# Reading a nanobody interface, one mutation at a time

One valine stands out at this site on the DUF2325 domain-containing protein: it lies in a strand, and both CDR2 and CDR3 of the starting nanobody hydrogen-bond to its backbone. All structures and outcomes here are computed, and none has been confirmed by experiment.

Target: MSIVIYGGHDRMERIYIDEAKKIGLKAKVYTYGRNDMTKSIGKSDMVLIFTDTISHKIASTISKEAKKKNIPVIVCHNSSKTSFKNTIKEFVS

Starting nanobody: ELQLVESGGGLVQAGGSLTVSCAASGRTSDIGAMAWSRQAPGKERELVAGIYNNGRTGYADTVKGRFTISRDNAKNTLYLQMNSLKPEDTAMYYCAASLGNVIDDRGSYDYWGQGTQVTVSG

Predicted complex (target, then binder):
């Protein structure tokens, strides 16, 4: 099962990947906007957006692409380790 | 526009069960994800459970294993079956809908119902 994560701080990228791995998730993390950032959405099982750290424009672009591909989106307003752990535990089972 | 109307709330003893329902009407073909949120007196509204248009579900840890979310797309109705109810489950329960396929951890959705009260005594 795979998840694409948008936002968070650069220093948290490894933490998100490691926490996802503990529950069997393959994670790809984009902490900032890139030209190819939406390429992975269609191949993923879920998208997570951290709205506390990513611009509204980028979040809107991601949400529109995920909607077109019918990929579930979870929006988190807090990009801390604890918030991330709780979110994936509650919505990825 | 899309309208959501909850029903089925009431008073129930601890350990009991209750099903709440949410009837959607109007612009129902555009609904992606649906959710139940709840708000107890003096507390912030919290996400209880969500269901995406592909049937994937998510549950808050406090209700996982006791509550089941489901939707009947033919009837445009969302359900929450609540088992093993506790006094701390007492809250106003709100139906919510996203026109996208989005569930928000703070319960920011495009459409909301008026809520149905669930009170658990004992």
């Amino acid at each position: 099962m795979s998840i694409v994560i948008y936002g968070g701080h650069d220093r948290m990228e490894r933490i998100y990947i490691d926490e996802a791995k503990k529950i069997g998730l393959k994670a790809k993390v984009y902490t900032y906007g890139r030209n190819d950032m939406t390429k992975s959405i269609g191949k993923s099982d879920m998208v997570l957006i951290f709205t506390d750290t990513i611009s509204h424009k980028i979040a809107s672009t991601i949400s529109k692409e995920a909607k077109k591909k019918n990929i579930p989106v979870i929006v988190c307003h807090n990009s801390s380790k604890t918030s991330f752990k709780n979110t994936i535990k509650e919505f990825v089972s | 526009e899309l309208q959501l109307v909850e029903s089925g709330g009431g008073l129930v003893q601890a350990g009991g069960s209750l099903t709440v329902s949410c009837a959607a009407s109007g612009r129902t073909s555009d609904i992606g994800a649906m959710a139940w949120s709840r708000q107890a007196p003096g507390k912030e509204r919290e996400l209880v459970a969500g269901i995406y248009n592909n049937g994937r579900t998510g549950y808050a840890d406090t209700v996982k294993g006791r509550f089941t979310i489901s939707r009947d797309n033919a009837k445009n109705t969302l359900y929450l079956q609540m088992n093993s109810l506790k006094p701390e489950d007492t809250a106003m329960y709100y139906c919510a809908a996203s026109l996208g396929n989005v569930i928000d951890d703070r319960g920011s959705y495009d459409y909301w119902g008026q809520g149905t009260q669930v009170t658990v005594s004992g």

Numbering runs sequentially along each chain, without an antibody scheme. Each mutation is made in the binder and judged against the reference, meaning the best design so far.

## 1. Arg106Gly

Problem: Arg106 in CDR3 rests against target His77. Does Arg106Gly make the binder less effective?

Solution: No, it is predicted to be more effective, and the mutant becomes the reference. Glycine only grazes target His77, so the long side chain may have cost more than its contact was worth.

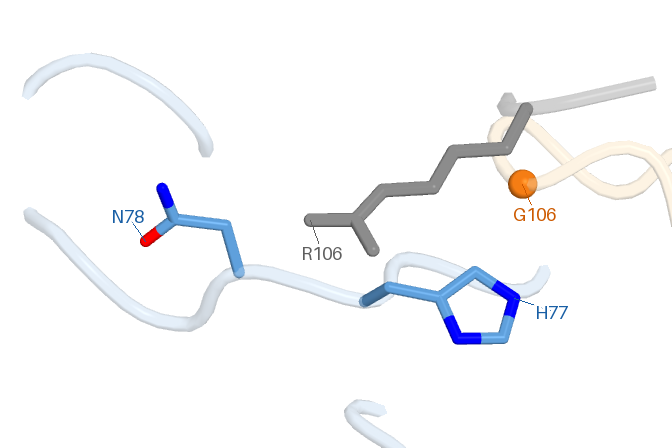
Arg106Gly beside target His77 and Asn78, with the old residue gray, the new one orange and the target blue. Here and below, any dashes link polar atoms that lie close in one sampled model; the text goes by what most predictions agree on, which may be fewer bonds.

## 2. Asp105Pro

Problem: Asp105 in CDR3 pairs its backbone with target Val75, touches Cys76 and hydrogen-bonds to the His77 backbone. Is Asp105Pro a gain-of-binding mutation?

Solution: No, predicted binding is about the same, and the reference stays. Proline gives up those contacts and packs against target Ile74, apparently an even trade.

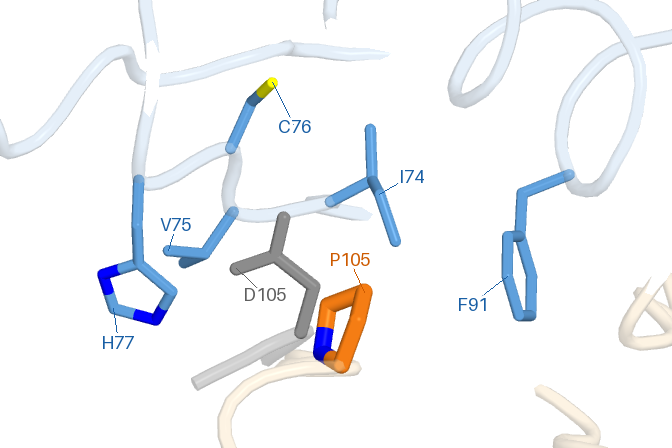
Asp105Pro with target Ile74, Val75, Cys76, His77 and Phe91.

## 3. Tyr52Trp

Problem: Tyr52 in CDR2 lies against target Met46, Pro72 and Val73, and hydrogen-bonds to the Val73 backbone. Does Tyr52Trp improve binding?

Solution: Yes, in the prediction, and the mutation is carried forward. Tryptophan keeps those contacts and adds target Ile74 and Phe91, so its larger ring probably covers this hydrophobic patch better. Binder Asn101 also gains contacts with target Lys67 and Ile71, while binder Ile103 leaves target Phe91.

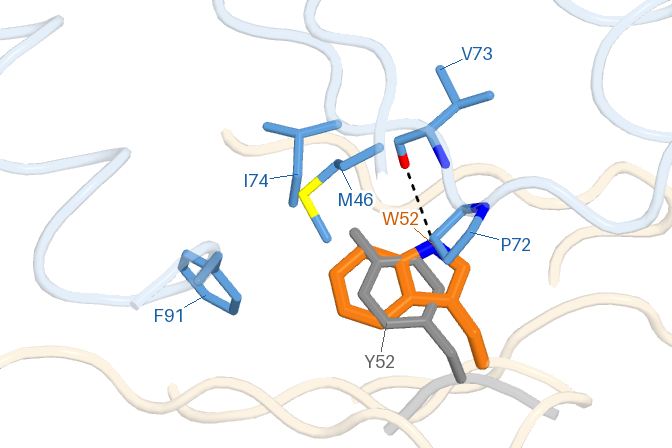
Tyr52Trp among target Met46, Pro72, Val73, Ile74 and Phe91.

## 4. Asp104Phe

Problem: Asp104 in CDR3 touches target Val75 and His77, hydrogen-bonding to the histidine. What does Asp104Phe do to the strength of the complex?

Solution: It greatly weakens the modelled complex, leaving no reliable placement for the binder. Phenylalanine cannot supply the hydrogen bond and may be too bulky here.

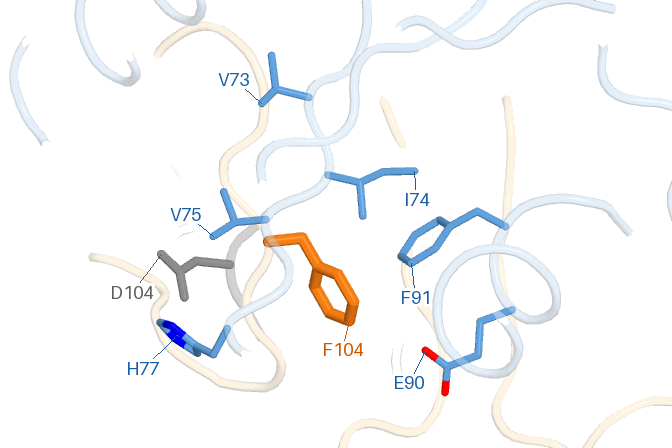
Asp104Phe with target Val73, Ile74, Val75 and His77.

## 5. Arg56Tyr

Problem: Arg56 in CDR2 meets target Met46 and Pro72 and hydrogen-bonds to the Val92 backbone. Could you say whether Arg56Tyr favors binding?

Solution: It is predicted to be unfavorable. Tyrosine keeps the packing, adds target Met1 and Asp45, and hydrogen-bonds to Asp45 in place of Val92. Losses elsewhere may outweigh these additions: binder Asp61 loses contacts with target Glu90, and binder Ile103 with target Ile74.

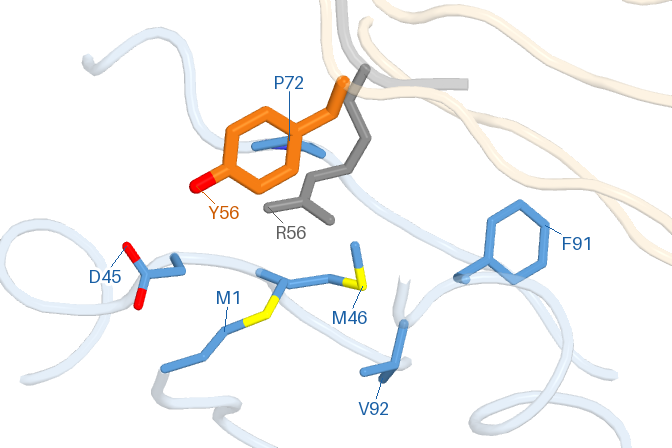
Arg56Tyr near target Met1, Asp45, Met46, Pro72 and Val92.

## 6. Asn101Ile

Problem: Asn101 in CDR3 leans on target Lys67, hydrogen-bonds to the Ile71 backbone and pairs backbones with Val73. Is Asn101Ile a gain, a loss or a wash?

Solution: A large predicted loss, with no trustworthy binding geometry. Isoleucine lacks the side-chain amide that probably anchors this end of the loop.

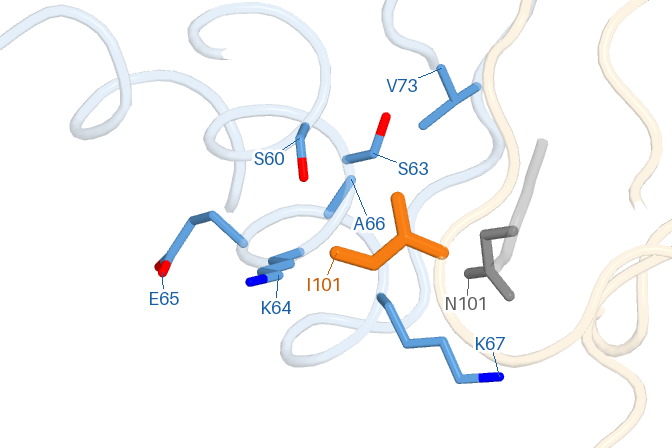
Asn101Ile laid onto the reference pose, near target Ser63, Ala66, Lys67 and Val73.

## 7. Trp52Val

Problem: Trp52 in CDR2 spans target Met46, Pro72, Val73, Ile74 and Phe91, and hydrogen-bonds to the Val73 backbone. Does Trp52Val render the binder less effective?

Solution: Yes, far less effective by prediction, and its placement becomes uncertain. Valine is hydrophobic too, but it has no side-chain hydrogen-bond donor and is probably too short to cover the patch.

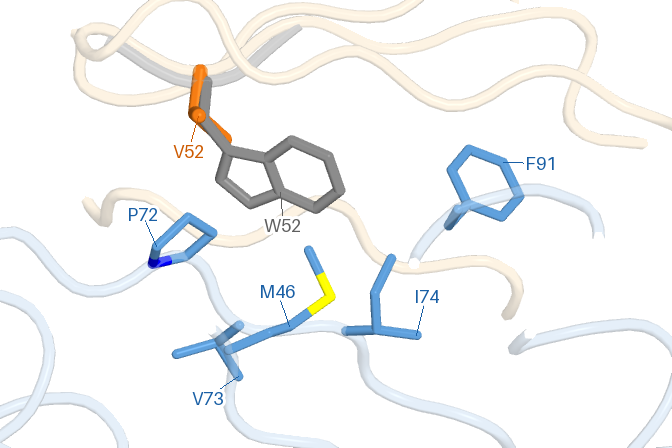
Trp52Val laid onto the reference pose, with target Met46, Pro72, Val73, Ile74 and Phe91.

## 8. Asn101Tyr

Problem: Asn101 in CDR3 contacts target Lys67 and the backbones of Ile71 and Val73. Should Asn101Tyr count as a gain-of-binding mutation?

Solution: No, computed binding falls sharply, and no dependable complex emerges. Tyrosine can donate a hydrogen bond, but its hydroxyl likely sits too far out to replace the compact amide.

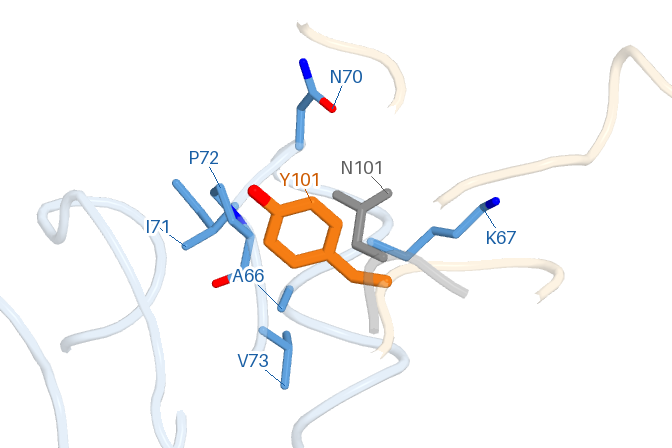
Asn101Tyr laid onto the reference pose, near target Lys67, Asn70, Ile71 and Val73.

## 9. Asp105Asn

Problem: Asp105 in CDR3 runs alongside target Val75, Cys76 and His77. Does Asp105Asn, which removes its charge, improve binding?

Solution: No, the prediction is roughly neutral, and the reference stays. Asparagine keeps only the backbone pairing with target Val75, suggesting that the charge and the other contacts add little overall.

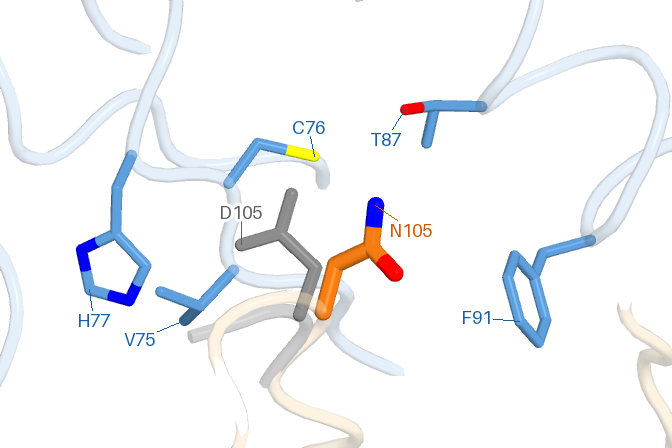
Asp105Asn beside target Val75, Cys76 and His77.

## 10. Tyr59Lys

Problem: Tyr59 in CDR2 pairs its backbone with that of target Glu90. What does Tyr59Lys do to the strength of the complex?

Solution: Nothing notable is predicted, so tyrosine remains. Lysine preserves the backbone bond and forms no salt bridge with the glutamate, which may explain why little changes.

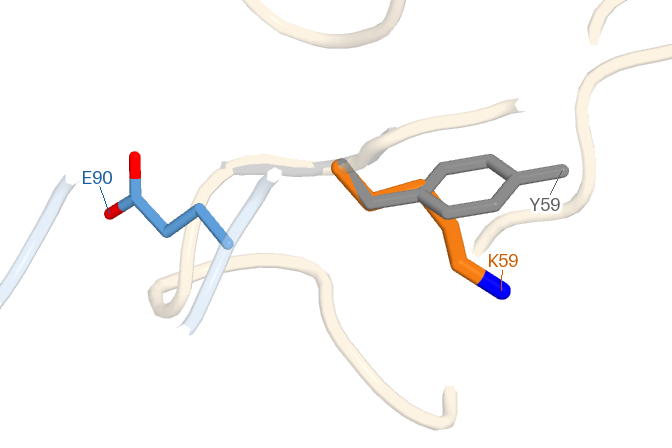
Tyr59Lys beside target Glu90.

## 11. Asn101Pro

Problem: Asn101 in CDR3 touches target Lys67, bonding to Ile71 through its side chain and to Val73 through its backbone. Would you call Asn101Pro favorable?

Solution: No, it is predicted to be highly unfavorable, and the binder cannot be placed with confidence. Proline has neither a side-chain amide nor a backbone NH, so it probably disrupts both kinds of bonding.

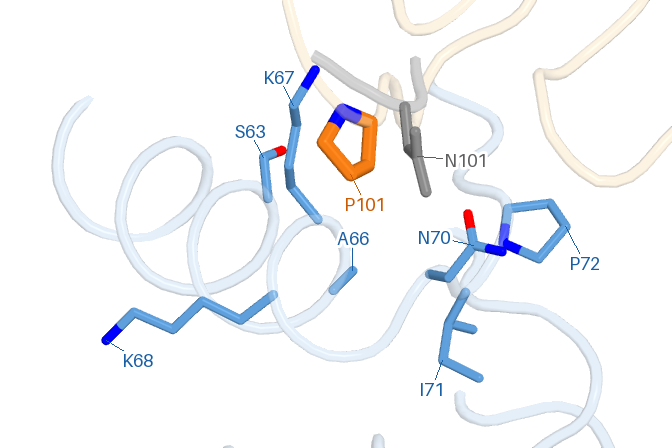
Asn101Pro laid onto the reference pose, near target Lys67, Asn70, Ile71 and Pro72.

## 12. Asp105Pro

Problem: Asp105 in CDR3 still contacts target Val75, Cys76 and His77. On the present reference, is Asp105Pro a gain, a loss or a wash?

Solution: A predicted gain, and this mutant becomes the reference. Proline now packs against target Phe91 as well as Ile74. Binder Asn53 gains packing with target Asn70, while binder Trp52 leaves target Phe91, binder Ile103 leaves target Ile74, and binder Tyr59 loses its backbone bond. Only Tyr52Trp separates this mutant from the earlier proline mutant, so the benefit appears to depend on tryptophan.

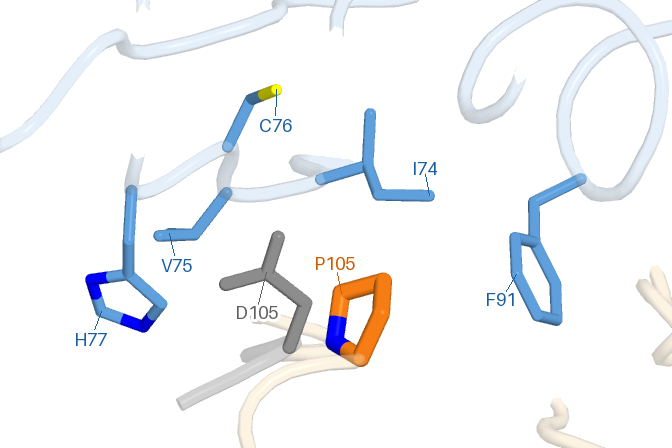
Asp105Pro with target Ile74, Val75, Cys76, His77 and Phe91.

## 13. Gly32Trp

Problem: Gly32 in CDR1 just brushes target Lys67. Does Gly32Trp make the binder less effective?

Solution: Yes, much less effective in the prediction. Tryptophan reaches target Lys67 and Asn70, but binder Asp30, Asn53 and Arg56 lose contacts with target Lys67, Asn70 and Pro72, respectively. The added bulk probably displaces its neighbors.

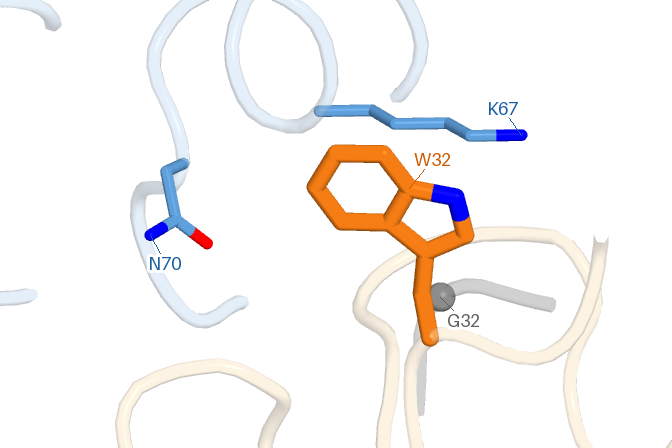
Gly32Trp beside target Lys67 and Asn70.

## 14. Asn54Gln

Problem: Asn54 in CDR2 sits against target Pro72. Is Asn54Gln a gain-of-binding mutation?

Solution: No, it is expected to lose binding. Glutamine still meets the proline, but binder Asn53 loses packing with target Asn70, and binder Arg56 with target Met1. The longer side chain may nudge the loop out of place.

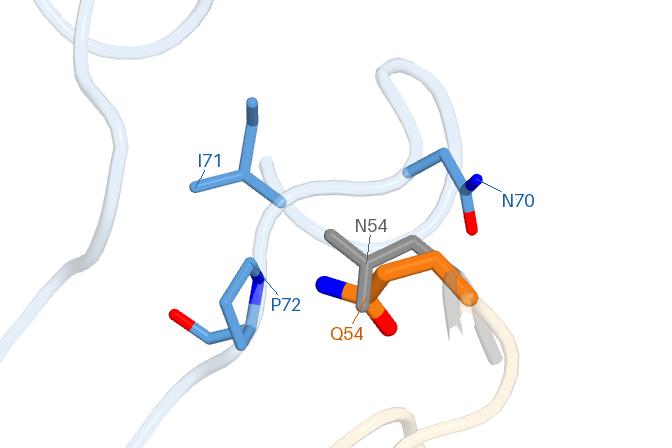
Asn54Gln near target Asn70, Ile71 and Pro72.

## 15. Ile103Asp

Problem: Ile103 in CDR3 pairs its backbone with target Val73 and Val75. Does Ile103Asp improve binding?

Solution: No, predicted binding is far worse, with no credible docked arrangement. A charge beside this hydrophobic strand is likely costly enough to undo the pairing.

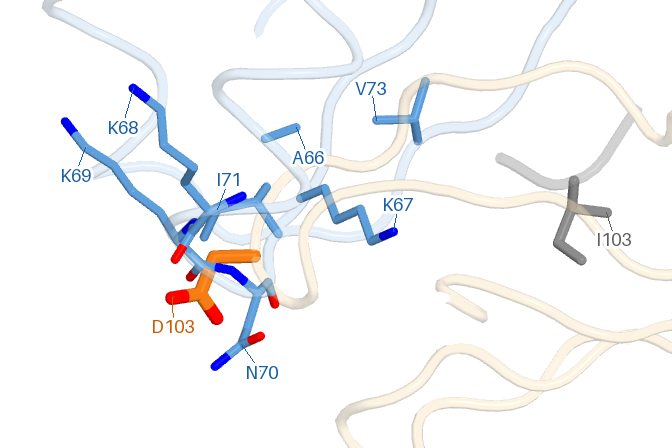
Ile103Asp laid onto the reference pose, with target Lys67, Asn70, Ile71 and Val73.

## 16. Val102Phe

Problem: Val102 in CDR3 nestles against target Val73. What does Val102Phe do to the strength of the complex?

Solution: It weakens the computed complex greatly. Phenylalanine keeps target Val73 and adds Val75, so the contacts do not explain the loss.

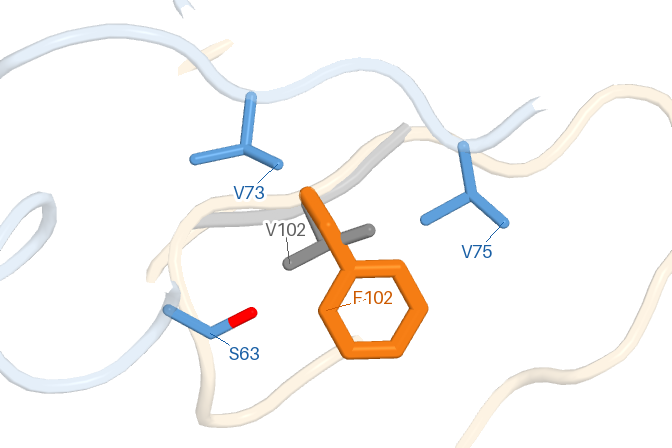
Val102Phe near target Ser63, Val73 and Val75.

## 17. Ile103Thr

Problem: Ile103 in CDR3 holds target Val73 and Val75 through backbone hydrogen bonds. Could you say whether Ile103Thr is favorable?

Solution: It is strongly unfavorable in the prediction, leaving the binding geometry unresolved. Threonine is uncharged and branched like isoleucine, so the position seems to need hydrophobic bulk, which aspartate also lacks.

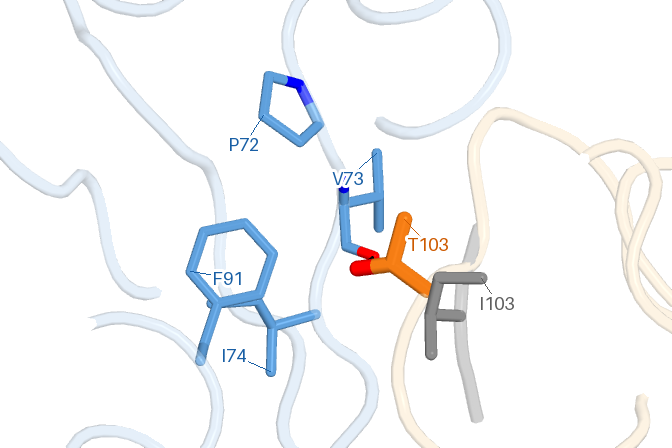
Ile103Thr with target Pro72, Val73, Ile74 and Phe91.

## 18. Gly32Glu

Problem: Gly32 in CDR1 makes only glancing contact with target Lys67. Is Gly32Glu a gain, a loss or a wash?

Solution: A large predicted loss. Glutamate meets the lysine without forming a salt bridge, and binder Asp30, Asn53 and Arg56 lose the same contacts as with tryptophan. Space seems to matter more here than complementary charge.

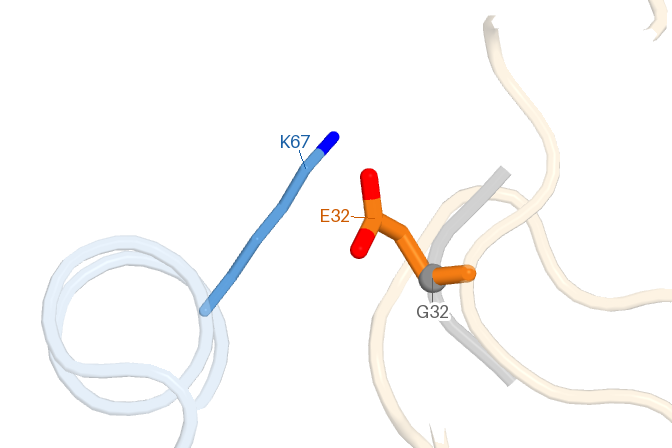
Gly32Glu beside target Lys67.

## 19. Tyr59Met

Problem: Tyr59 in CDR2 now only skims target Glu90 and Phe91. Does Tyr59Met render the binder less effective?

Solution: Yes, it is predicted to be less effective. Methionine restores backbone pairing with target Glu90, but binder Lys64 loses its bond to that residue, and binder Asn53 parts from target Asn70. These indirect losses may tip the balance.

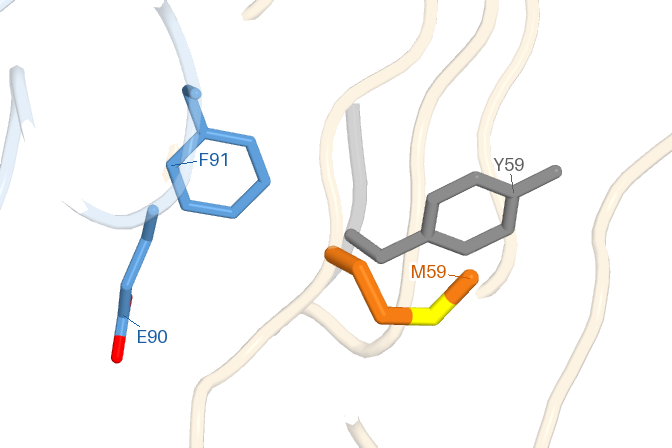
Tyr59Met beside target Glu90 and Phe91.

## What this target wants

The best design carries Arg106Gly, Tyr52Trp and Asp105Pro. It is predicted to bind far better than the start, with a confidently modelled interface.

Final nanobody: ELQLVESGGGLVQAGGSLTVSCAASGRTSDIGAMAWSRQAPGKERELVAGIWNNGRTGYADTVKGRFTISRDNAKNTLYLQMNSLKPEDTAMYYCAASLGNVIDPGGSYDYWGQGTQVTVSG

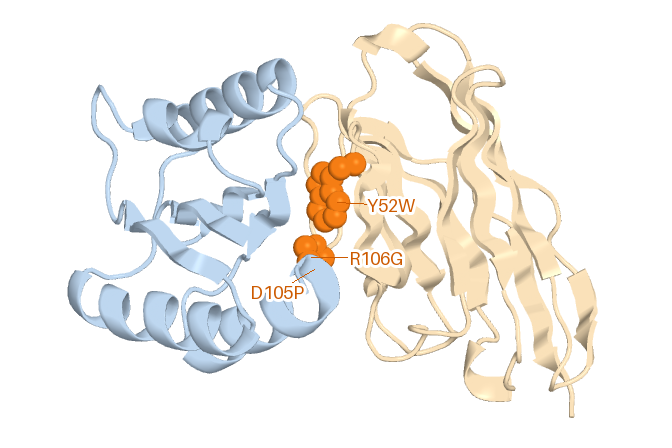
The final complex, with the target pale blue, the binder pale orange and side chains that differ from the start as orange spheres.

The predictions favor a CDR3 that pairs with the target strand at Val73 and Val75. On the binder, that calls for a compact amide at Asn101, a modest hydrophobic side chain at Val102, aliphatic bulk at Ile103, and Asp104 to hydrogen-bond with target His77.

They also favor covering the target's hydrophobic patch. Binder Trp52 spans target Met46, Pro72, Val73 and Ile74, and in its presence binder Pro105 reaches target Ile74 and Phe91. Around this core, binder Asn54, Arg56 and Gly106 are preferred to the alternatives tried, while position 59 accepts lysine on one reference and fares worse with methionine on another.

The predictions argue against adding bulk at binder positions 32, 102 or 104, shrinking position 52, replacing Asn101 or making position 103 polar. An extra contact is no guarantee of better predicted binding, especially when neighboring residues lose theirs.